# Mutations in a minibinder against a thioredoxin domain-containing protein

The binder covered a patch of loops and neighboring helices on a thioredoxin domain-containing protein from Betaproteobacteria. The patch centered on a tryptophan, with a stretch of glycines and leucines nearby and charged side chains, mostly acidic, around the rim.

Target sequence: MKKWLIVFSLLSGFVQAETAIFSAQLPDLKNKIQAISQWKGKPLIVNFWATWCGPCREEIPEFIALQKQYAGKVQFIGIAIDEQKDVAAFSKQYGINYPILTGEANAMELMRKEGNQLGGLPFTAIYNAKGERIAIELGRLKKEKLENYLKELTRK

Starting minibinder, 63 residues: ETERKKLFKKALREFKKLSRKVELDPSDKNRKEFRKFFKRLKKDFSSDPYFVSFEQQYNYLMN

A model of the two together, with the target as the first chain:
């Protein structure tokens, strides 16, 4: 088998850690721990936000619409770095239609590991179906730019 | 540690309260109150991981 050594060298590249996101476990809005790895296998949009973050509130209605449009093809999840009670109330008020997890210092650390060294909000990390992080977006992510990612992720 | 966690939670609640007040009513009174609070927050928490997000929200409302 002709190129076994070369294949082994190329495959060694994926020993570069699985992104921290797929090792993470965080509580949902009913305080039930959820492993983020359950959403591996489809393109995944992970949005870090807080209820008090103005730009976060501006983008959430657009995320809701796009999650509805891409249901079954792309998975959105939100990680709120905020108090669970406030997040639950906000999620109900806005009609968020994708899973919401909550965290504090652990979610902030997770966000930093996923490429947000500054720690600002909102922050969106974008993963392909193989679980590879293909992009990060610091600050408000407008619908048009997110839609371009979604088209790329769902092509073919 | 526990004491710093308590101080941070108190600071977070006050930040959320004052931030919301300015967002709903950007009067000089509310802006001055928020500015005074944010100076203390910067003094006490500028090296905290959360500070960048607090500063971004502050600038979003105040600039």
């Amino acid at each position: 088998m002709k190129k076994w050594l070369i294949v082994f060298s190329l495959l060694s590249g994926f020993v570069q850690a699985e992104t921290a996101i797929f090792s993470a476990q965080l509580p949902d809005l009913k305080n039930k721990i959820q492993a983020i790895s359950q959403w591996k296998g489809k393109p995944l949009i992970v949005n870090f936000w807080a209820t008090w973050c103005g730009p976060c509130r501006e983008e959430i209605p657009e995320f809701i619409a796009l999650q509805k449009q891409y249901a079954g093809k792309v998975q959105f999840i939100g990680i709120a770095i905020d108090e669970q009670k406030d997040v639950a109330a906000f999620s109900k008020q806005y009609g968020i239609n994708y899973p919401i997890l909550t965290g504090e210092a652990n979610a902030m650390e997770l966000m930093r590991k996923e490429g947000n060294q500054l720690g600002g909000l909102p922050f969106t990390a974008i993963y392909n179906a193989k679980g590879e992080r293909i992009a990060i977006e610091l600050g408000r992510l407008k619908k048009e730019k997110l839609e371009n990612y979604l088209k790329e992720l769902t092509r073919k | 540690e526990t004491e710093r966690k308590k101080l941070f939670k108190k600071a977070l609640r006050e930040f959320k309260k004052l931030s919301r007040k300015v967002e709903l009513d950007p009067s000089d009174k509310n802006r001055k109150e928020f500015r005074k609070f944010f100076k203390r927050l910067k003094k006490d928490f500028s090296s905290d991981p959360y500070f960048v997000s607090f500063e971004q929200q502050y600038n979003y409302l105040m600039n």

All structures and binding calls here came from prediction, and none was measured.

At the start, the binder's first and third helices met over target Trp52. Helix 1 supplied the salt bridges, while helix 3 supplied nonpolar contacts and hydrogen bonds. Each variant was compared with its parent, the best design up to that point.

1. F54M left the binder a stronger one in the prediction. In helix 3, the old phenylalanine and the new methionine each lay against target Trp52, and the gain came although binder Lys16 lost its salt bridge to target Glu83. A flexible methionine may fit around the indole ring better than a rigid aromatic side chain can. This variant became the parent.

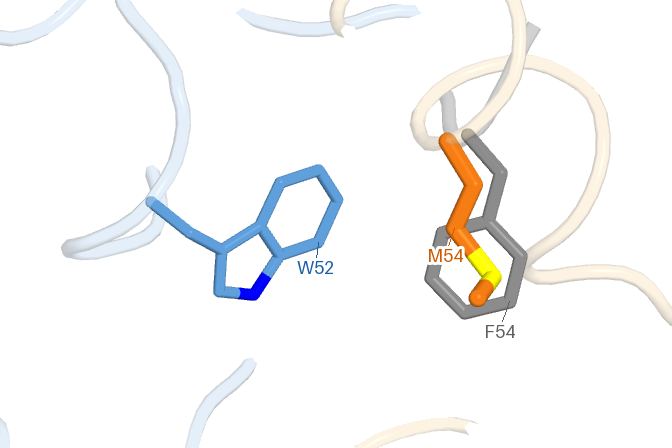
F54M beside target Trp52, with the old side chain in gray, the new one in orange and the target in blue. The close-ups each come from a single predicted structure, whose polar contacts are dashed; some don't hold up in repeat predictions, and the text doesn't count them.

2. P49M+S53K was evaluated for its effect on binding, and the computed call was strongly unfavorable. Binder Met49, in a loop, rested on target Met108, which proline had only grazed. In helix 3, Lys53 kept serine's contacts with target Trp52 and Leu121, reached Met108 and hydrogen-bonded to the Gly119 backbone. Binder Gln56 also met target Gly120, but binder Met54 came away from Trp52. The long lysine may have crowded the center of the interface, though neither mutation was tested alone. The parent was kept.

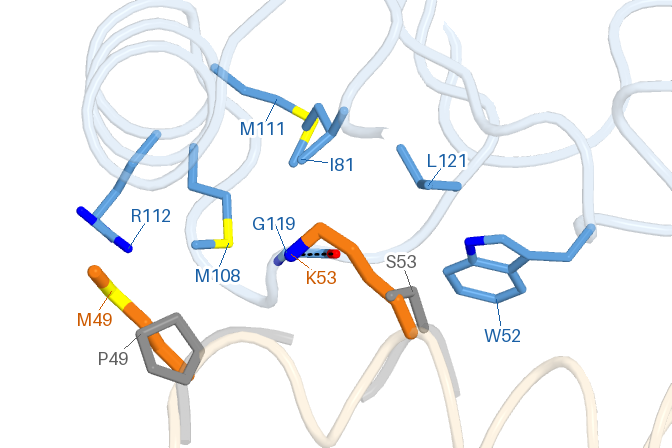
P49M+S53K with nearby target residues, including Trp52, Met108, Gly119 and Leu121.

3. Grafting K16E+R20L onto the parent greatly loosened its predicted grip on the target. In helix 1, Lys16 had lain along target Trp52 and formed salt bridges with Asp82 and Asp86, whereas binder Arg20 had no lasting partner. The variant could not be placed reliably on the target, so its contacts were unknown. Repulsion between the new glutamate and those aspartates is a plausible cause, but R20L may have contributed. The pair was dropped.

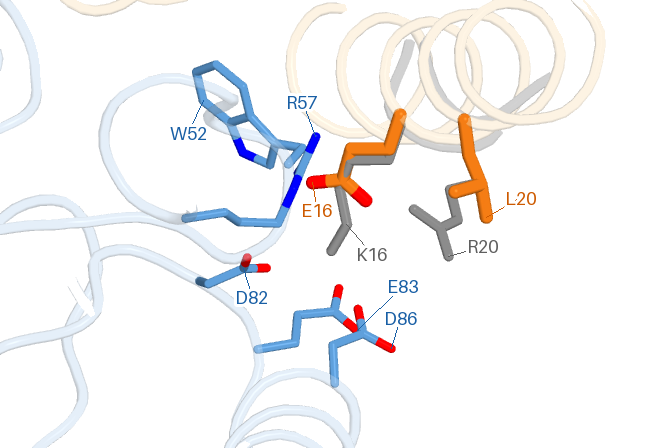
K16E+R20L with target Trp52, Arg57, Asp82, Glu83 and Asp86.

4. The binder with Q56M was predicted to underperform the parent and was set aside. Gln56, in helix 3, had hydrogen-bonded to the backbone of target Leu121, while methionine simply leaned on neighboring Gly120. The two side chains are similar in size, which suggests that the amide mattered. Exposed backbone generally needs a polar partner to replace the water that binding displaces.

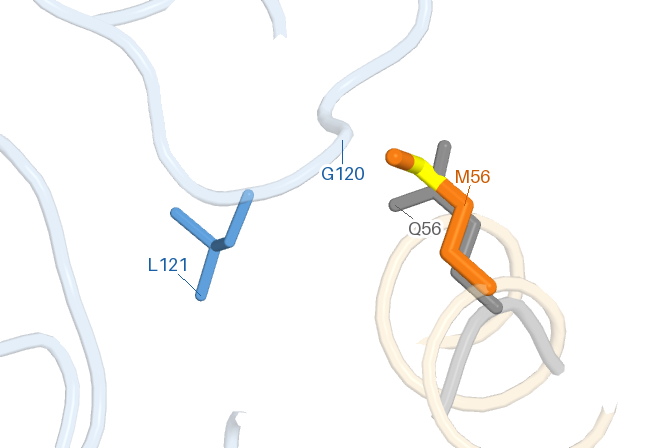
Q56M beside target Gly120 and Leu121.

5. The computed binding call for Y60H was a loss. Near the end of helix 3, Tyr60 had covered target Gly54, Pro55 and Glu58 and hydrogen-bonded to that glutamate. Histidine retained only the Pro55 contact, probably because its smaller ring could not span the same surface or reach the carboxylate. Tyrosine stayed.

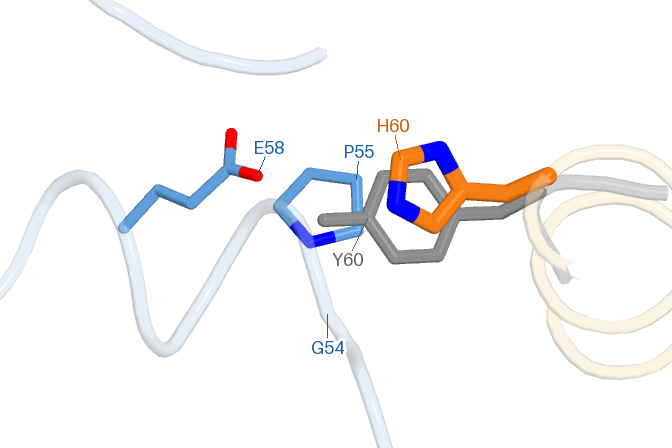
Y60H beside target Gly54, Pro55 and Glu58.

6. Judged against the parent, the F15H variant's modelled hold on the target was looser. This helix 1 position touched target Trp52 with either ring, so the contacts alone did not explain the result. Histidine is more polar and costlier to bury, which may have made it a poorer neighbor for the indole. Phenylalanine was retained.

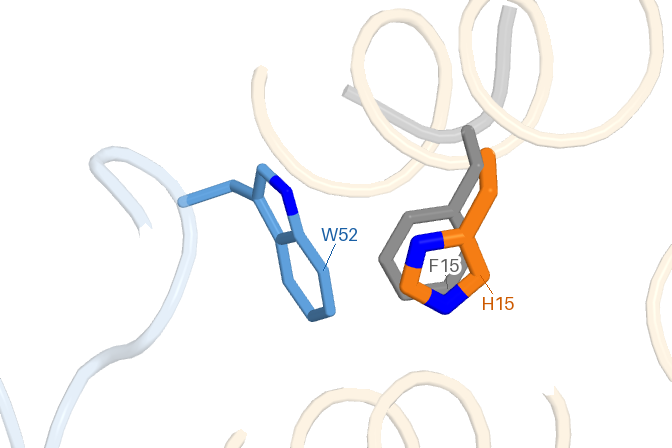
F15H beside target Trp52.

7. M54Y left the design a weaker predicted binder and was not kept. Tyrosine still met target Trp52, but its helix 3 neighbors changed partners. Binder Ser53 lost Trp52, and binder Tyr50 lost target Ile81 while gaining a hydrogen bond to the Ala105 backbone. Methionine had now outranked both phenylalanine and tyrosine, suggesting that an aromatic ring fitted awkwardly here.

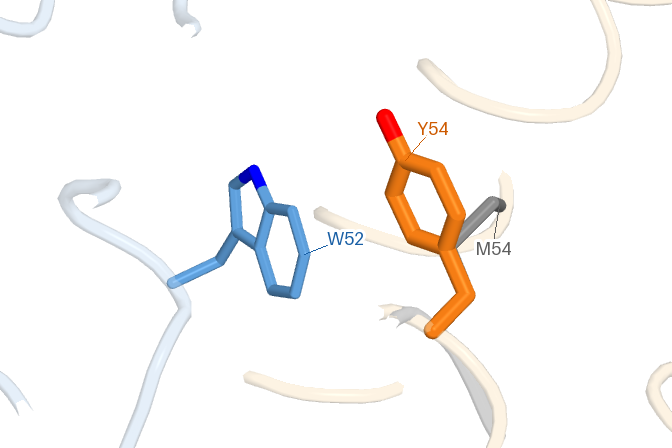
M54Y beside target Trp52.

8. S53A was evaluated for its effect on binding, and the predicted call was favorable. Alanine touched target Trp52 and Leu121 just as serine had, so no new contact accounted for the gain. It probably helped by removing a hydroxyl from nonpolar surroundings while staying small, or by stabilizing helix 3. The mutation was carried forward.

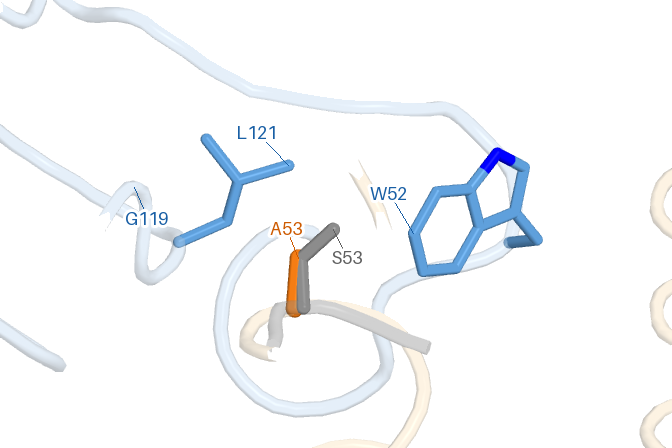
S53A with target Trp52, Gly119 and Leu121.

9. Grafting Y50L onto the parent improved its modelled grip. At the start of helix 3, tyrosine had contacted target Ile81, Glu104 and Met108. Leucine kept Met108 and exchanged the others for Trp52. Joining the nonpolar cluster around the tryptophan was apparently worth more than reaching toward the rim. This variant became the parent.

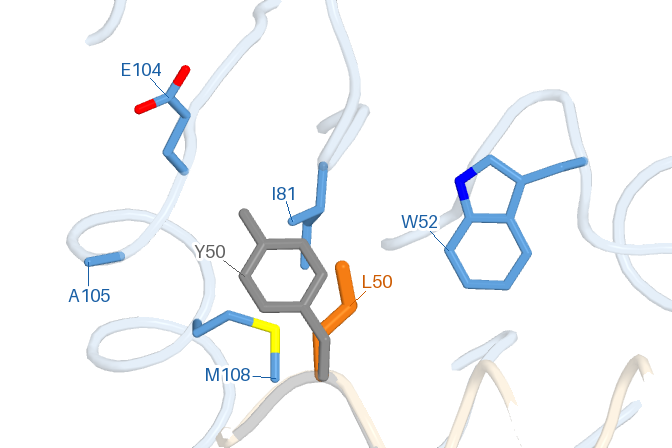
Y50L with target Trp52, Ile81, Glu104, Ala105 and Met108.

10. The binder with E23Y+Y60T fell far short of the parent in predicted binding. Glu23, in helix 1, had formed a salt bridge with target Arg57, and binder Tyr60 had spanned target Gly54, Pro55 and Glu58. Neither replacement held a stable contact, and binder Leu12 also slipped off target Trp52. Both helices thus lost attachments, although the cost could not be divided between the mutations. Neither was kept.

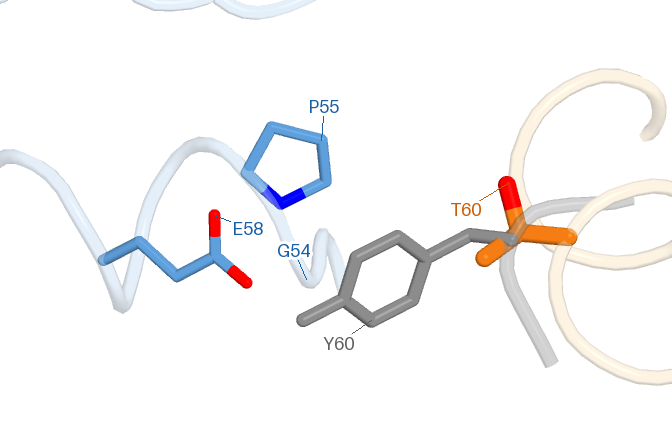
Y60T beside target Gly54, Pro55 and Glu58.

11. The computed binding call for D48H was essentially no change. Neither aspartate nor histidine at this binder loop position engaged the target consistently, which probably explains why removing the charge mattered little. The parent stayed as it was.

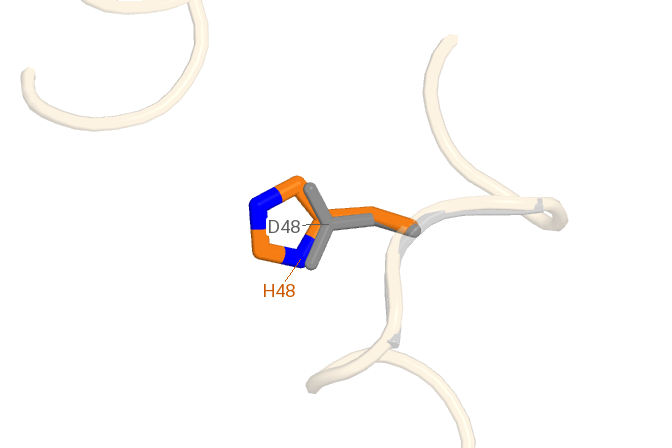
D48H, with no target residue close enough to be drawn.

12. Judged against the parent, the Q57Y variant's predicted hold was looser. Gln57, in helix 3, had hydrogen-bonded to the backbone of target Trp52 and Gly54 while nestling against Trp52 and Cys53. Tyrosine instead lay across target Trp52, Gly54 and Pro55 and hydrogen-bonded to Arg57. Binder Lys16 gained a salt bridge to target Glu83, but binder Ala53 lost target Trp52, and binder Tyr60 lost its packing against target Gly54 and Glu58. The ring seemed both to forfeit the backbone bonds and to displace its neighbors. Glutamine stayed.

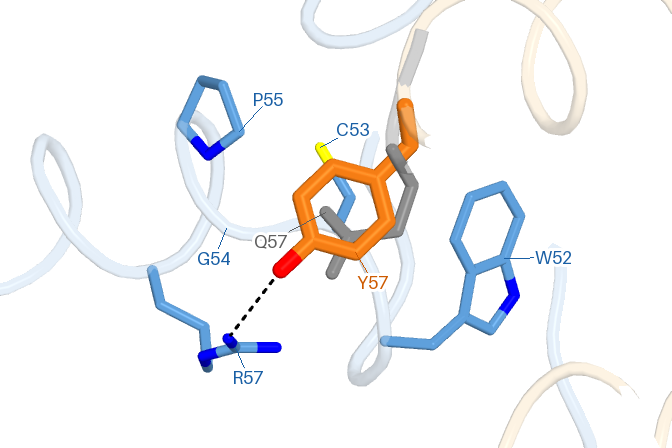
Q57Y with target Trp52, Cys53, Gly54, Pro55 and Arg57.

13. Q56S+Q57M left the binder much weaker in the prediction and was discarded. Binder Ser56 no longer reached target Leu121, and binder Met57 touched target Trp52, Cys53 and Gly54 without hydrogen bonding. Again, binder Lys16 picked up target Glu83 while binder Tyr60 stopped resting on target Gly54 and Glu58. Together with variants 4 and 12, this suggested that nonpolar contact was a poor substitute for the glutamines' bonds to the target backbone.

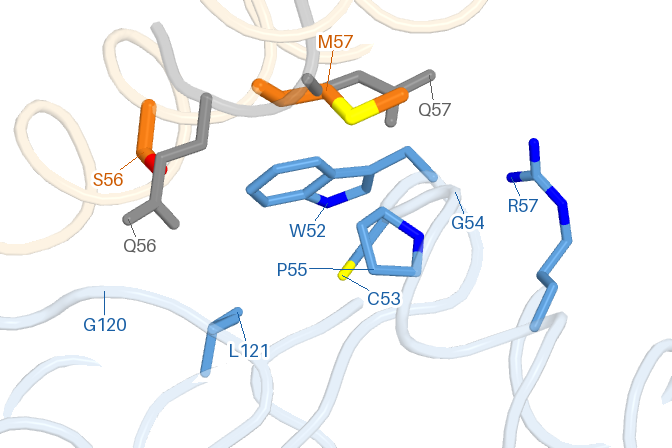
Q56S+Q57M with nearby target residues, including Trp52, Cys53, Gly54 and Leu121.

14. K10D was evaluated for its effect on binding, and the computed call was about neutral. This helix 1 position had no persistent target contact before or after, so the reversed charge presumably had no pairing to disrupt at the interface. The mutation was not carried forward.

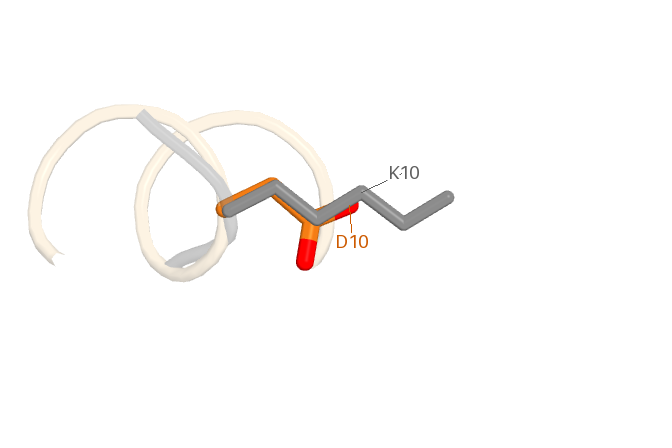
K10D, with no target residue close enough to be drawn.

15. Grafting E23P onto the parent sharply loosened its predicted grip. The salt bridge from binder Glu23 to target Arg57 disappeared, and proline offered nothing in its place. Proline also lacks the backbone NH that a helix uses for hydrogen bonding, so distortion of helix 1 may have added to the cost. Glutamate was retained.

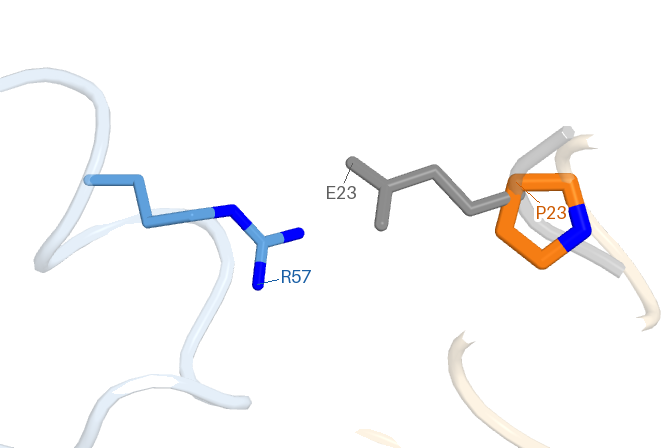
E23P beside target Arg57.

16. The binder with L50Q+M54Y was predicted to underperform the parent by a wide margin. Binder Gln50 kept target Met108 but lost Trp52, while binder Tyr54 touched that tryptophan and hydrogen-bonded to it. Binder Leu12 and Phe15 also lost Trp52, and binder Val52 left target Gly119. The new hydrogen bond apparently could not pay for a disrupted nonpolar cluster. M54Y had already hurt on an earlier parent, so the share due to L50Q was uncertain. Both were dropped.

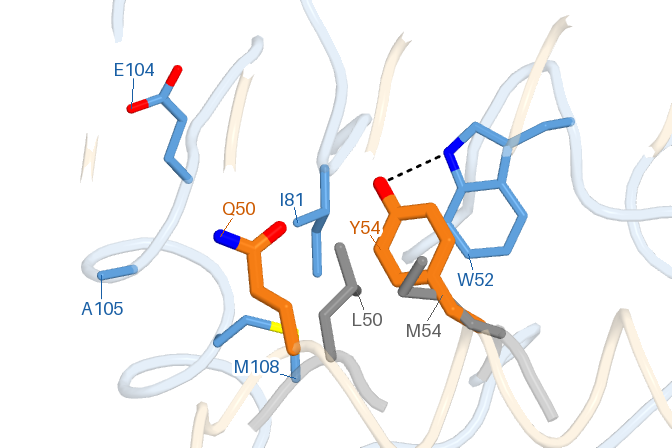
L50Q+M54Y with target Trp52, Ile81, Glu104, Ala105 and Met108.

17. The computed binding call for K5E+L61A was a gain. Neither position 5 in helix 1 nor position 61 in helix 3 kept in contact with the target, before or after, so the contacts did not explain it. An indirect effect on the binder's own fold is possible, and neither mutation could be credited alone. Both were carried forward.

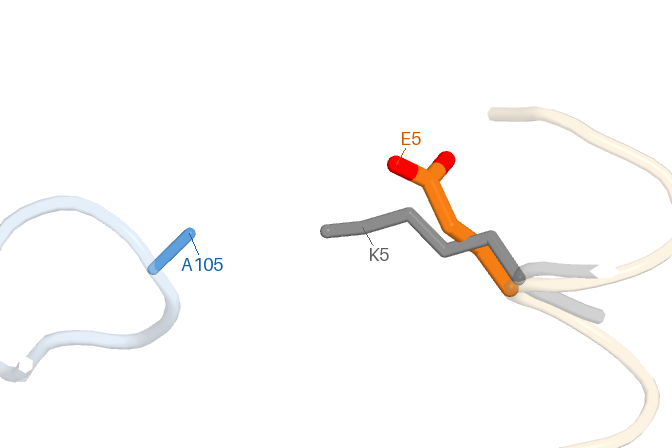
K5E with target Ala105.

The best design overall was variant 17, which carried K5E+Y50L+S53A+F54M+L61A. It ranked far above the start in predicted binding, and its interface was modelled with confidence.

Final sequence: ETEREKLFKKALREFKKLSRKVELDPSDKNRKEFRKFFKRLKKDFSSDPLFVAMEQQYNYAMN

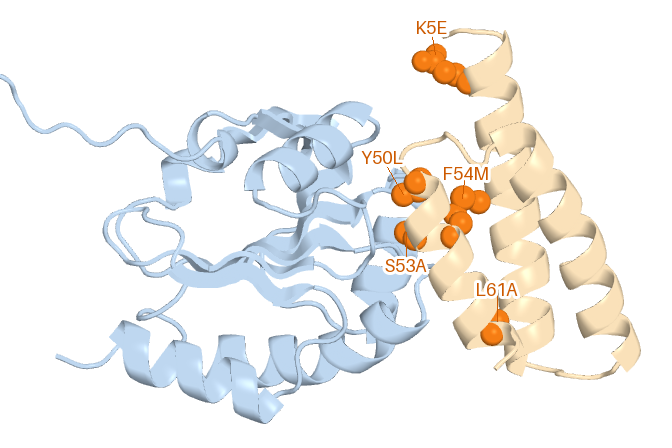
The whole final complex, with the target in pale blue, the binder in pale orange and the side chains that differ from the start as orange spheres.

For this target, the predictions favored a close-fitting nonpolar shell around Trp52, built from binder Leu12, Phe15, Leu50, Ala53 and Met54. Position 15 preferred phenylalanine to a polar ring, positions 50 and 54 did best with nonaromatic hydrophobic side chains, and position 53 did best with a small one. Alongside them, binder Val52 covered target Leu118 and Gly119.

Around that shell, the predictions favored specific polar partners: glutamines at binder positions 56 and 57 for the target backbone, and tyrosine at 60 to cover target Pro55 and reach Glu58. The best design also kept complementary charges, with binder Lys16 facing target Asp82 and Asp86 and binder Glu23 facing target Arg57. The changes to avoid, by these predictions, were bulky or polar groups that disturbed the shell, loss of the backbone hydrogen bonds or those charge pairs, and proline within helix 1.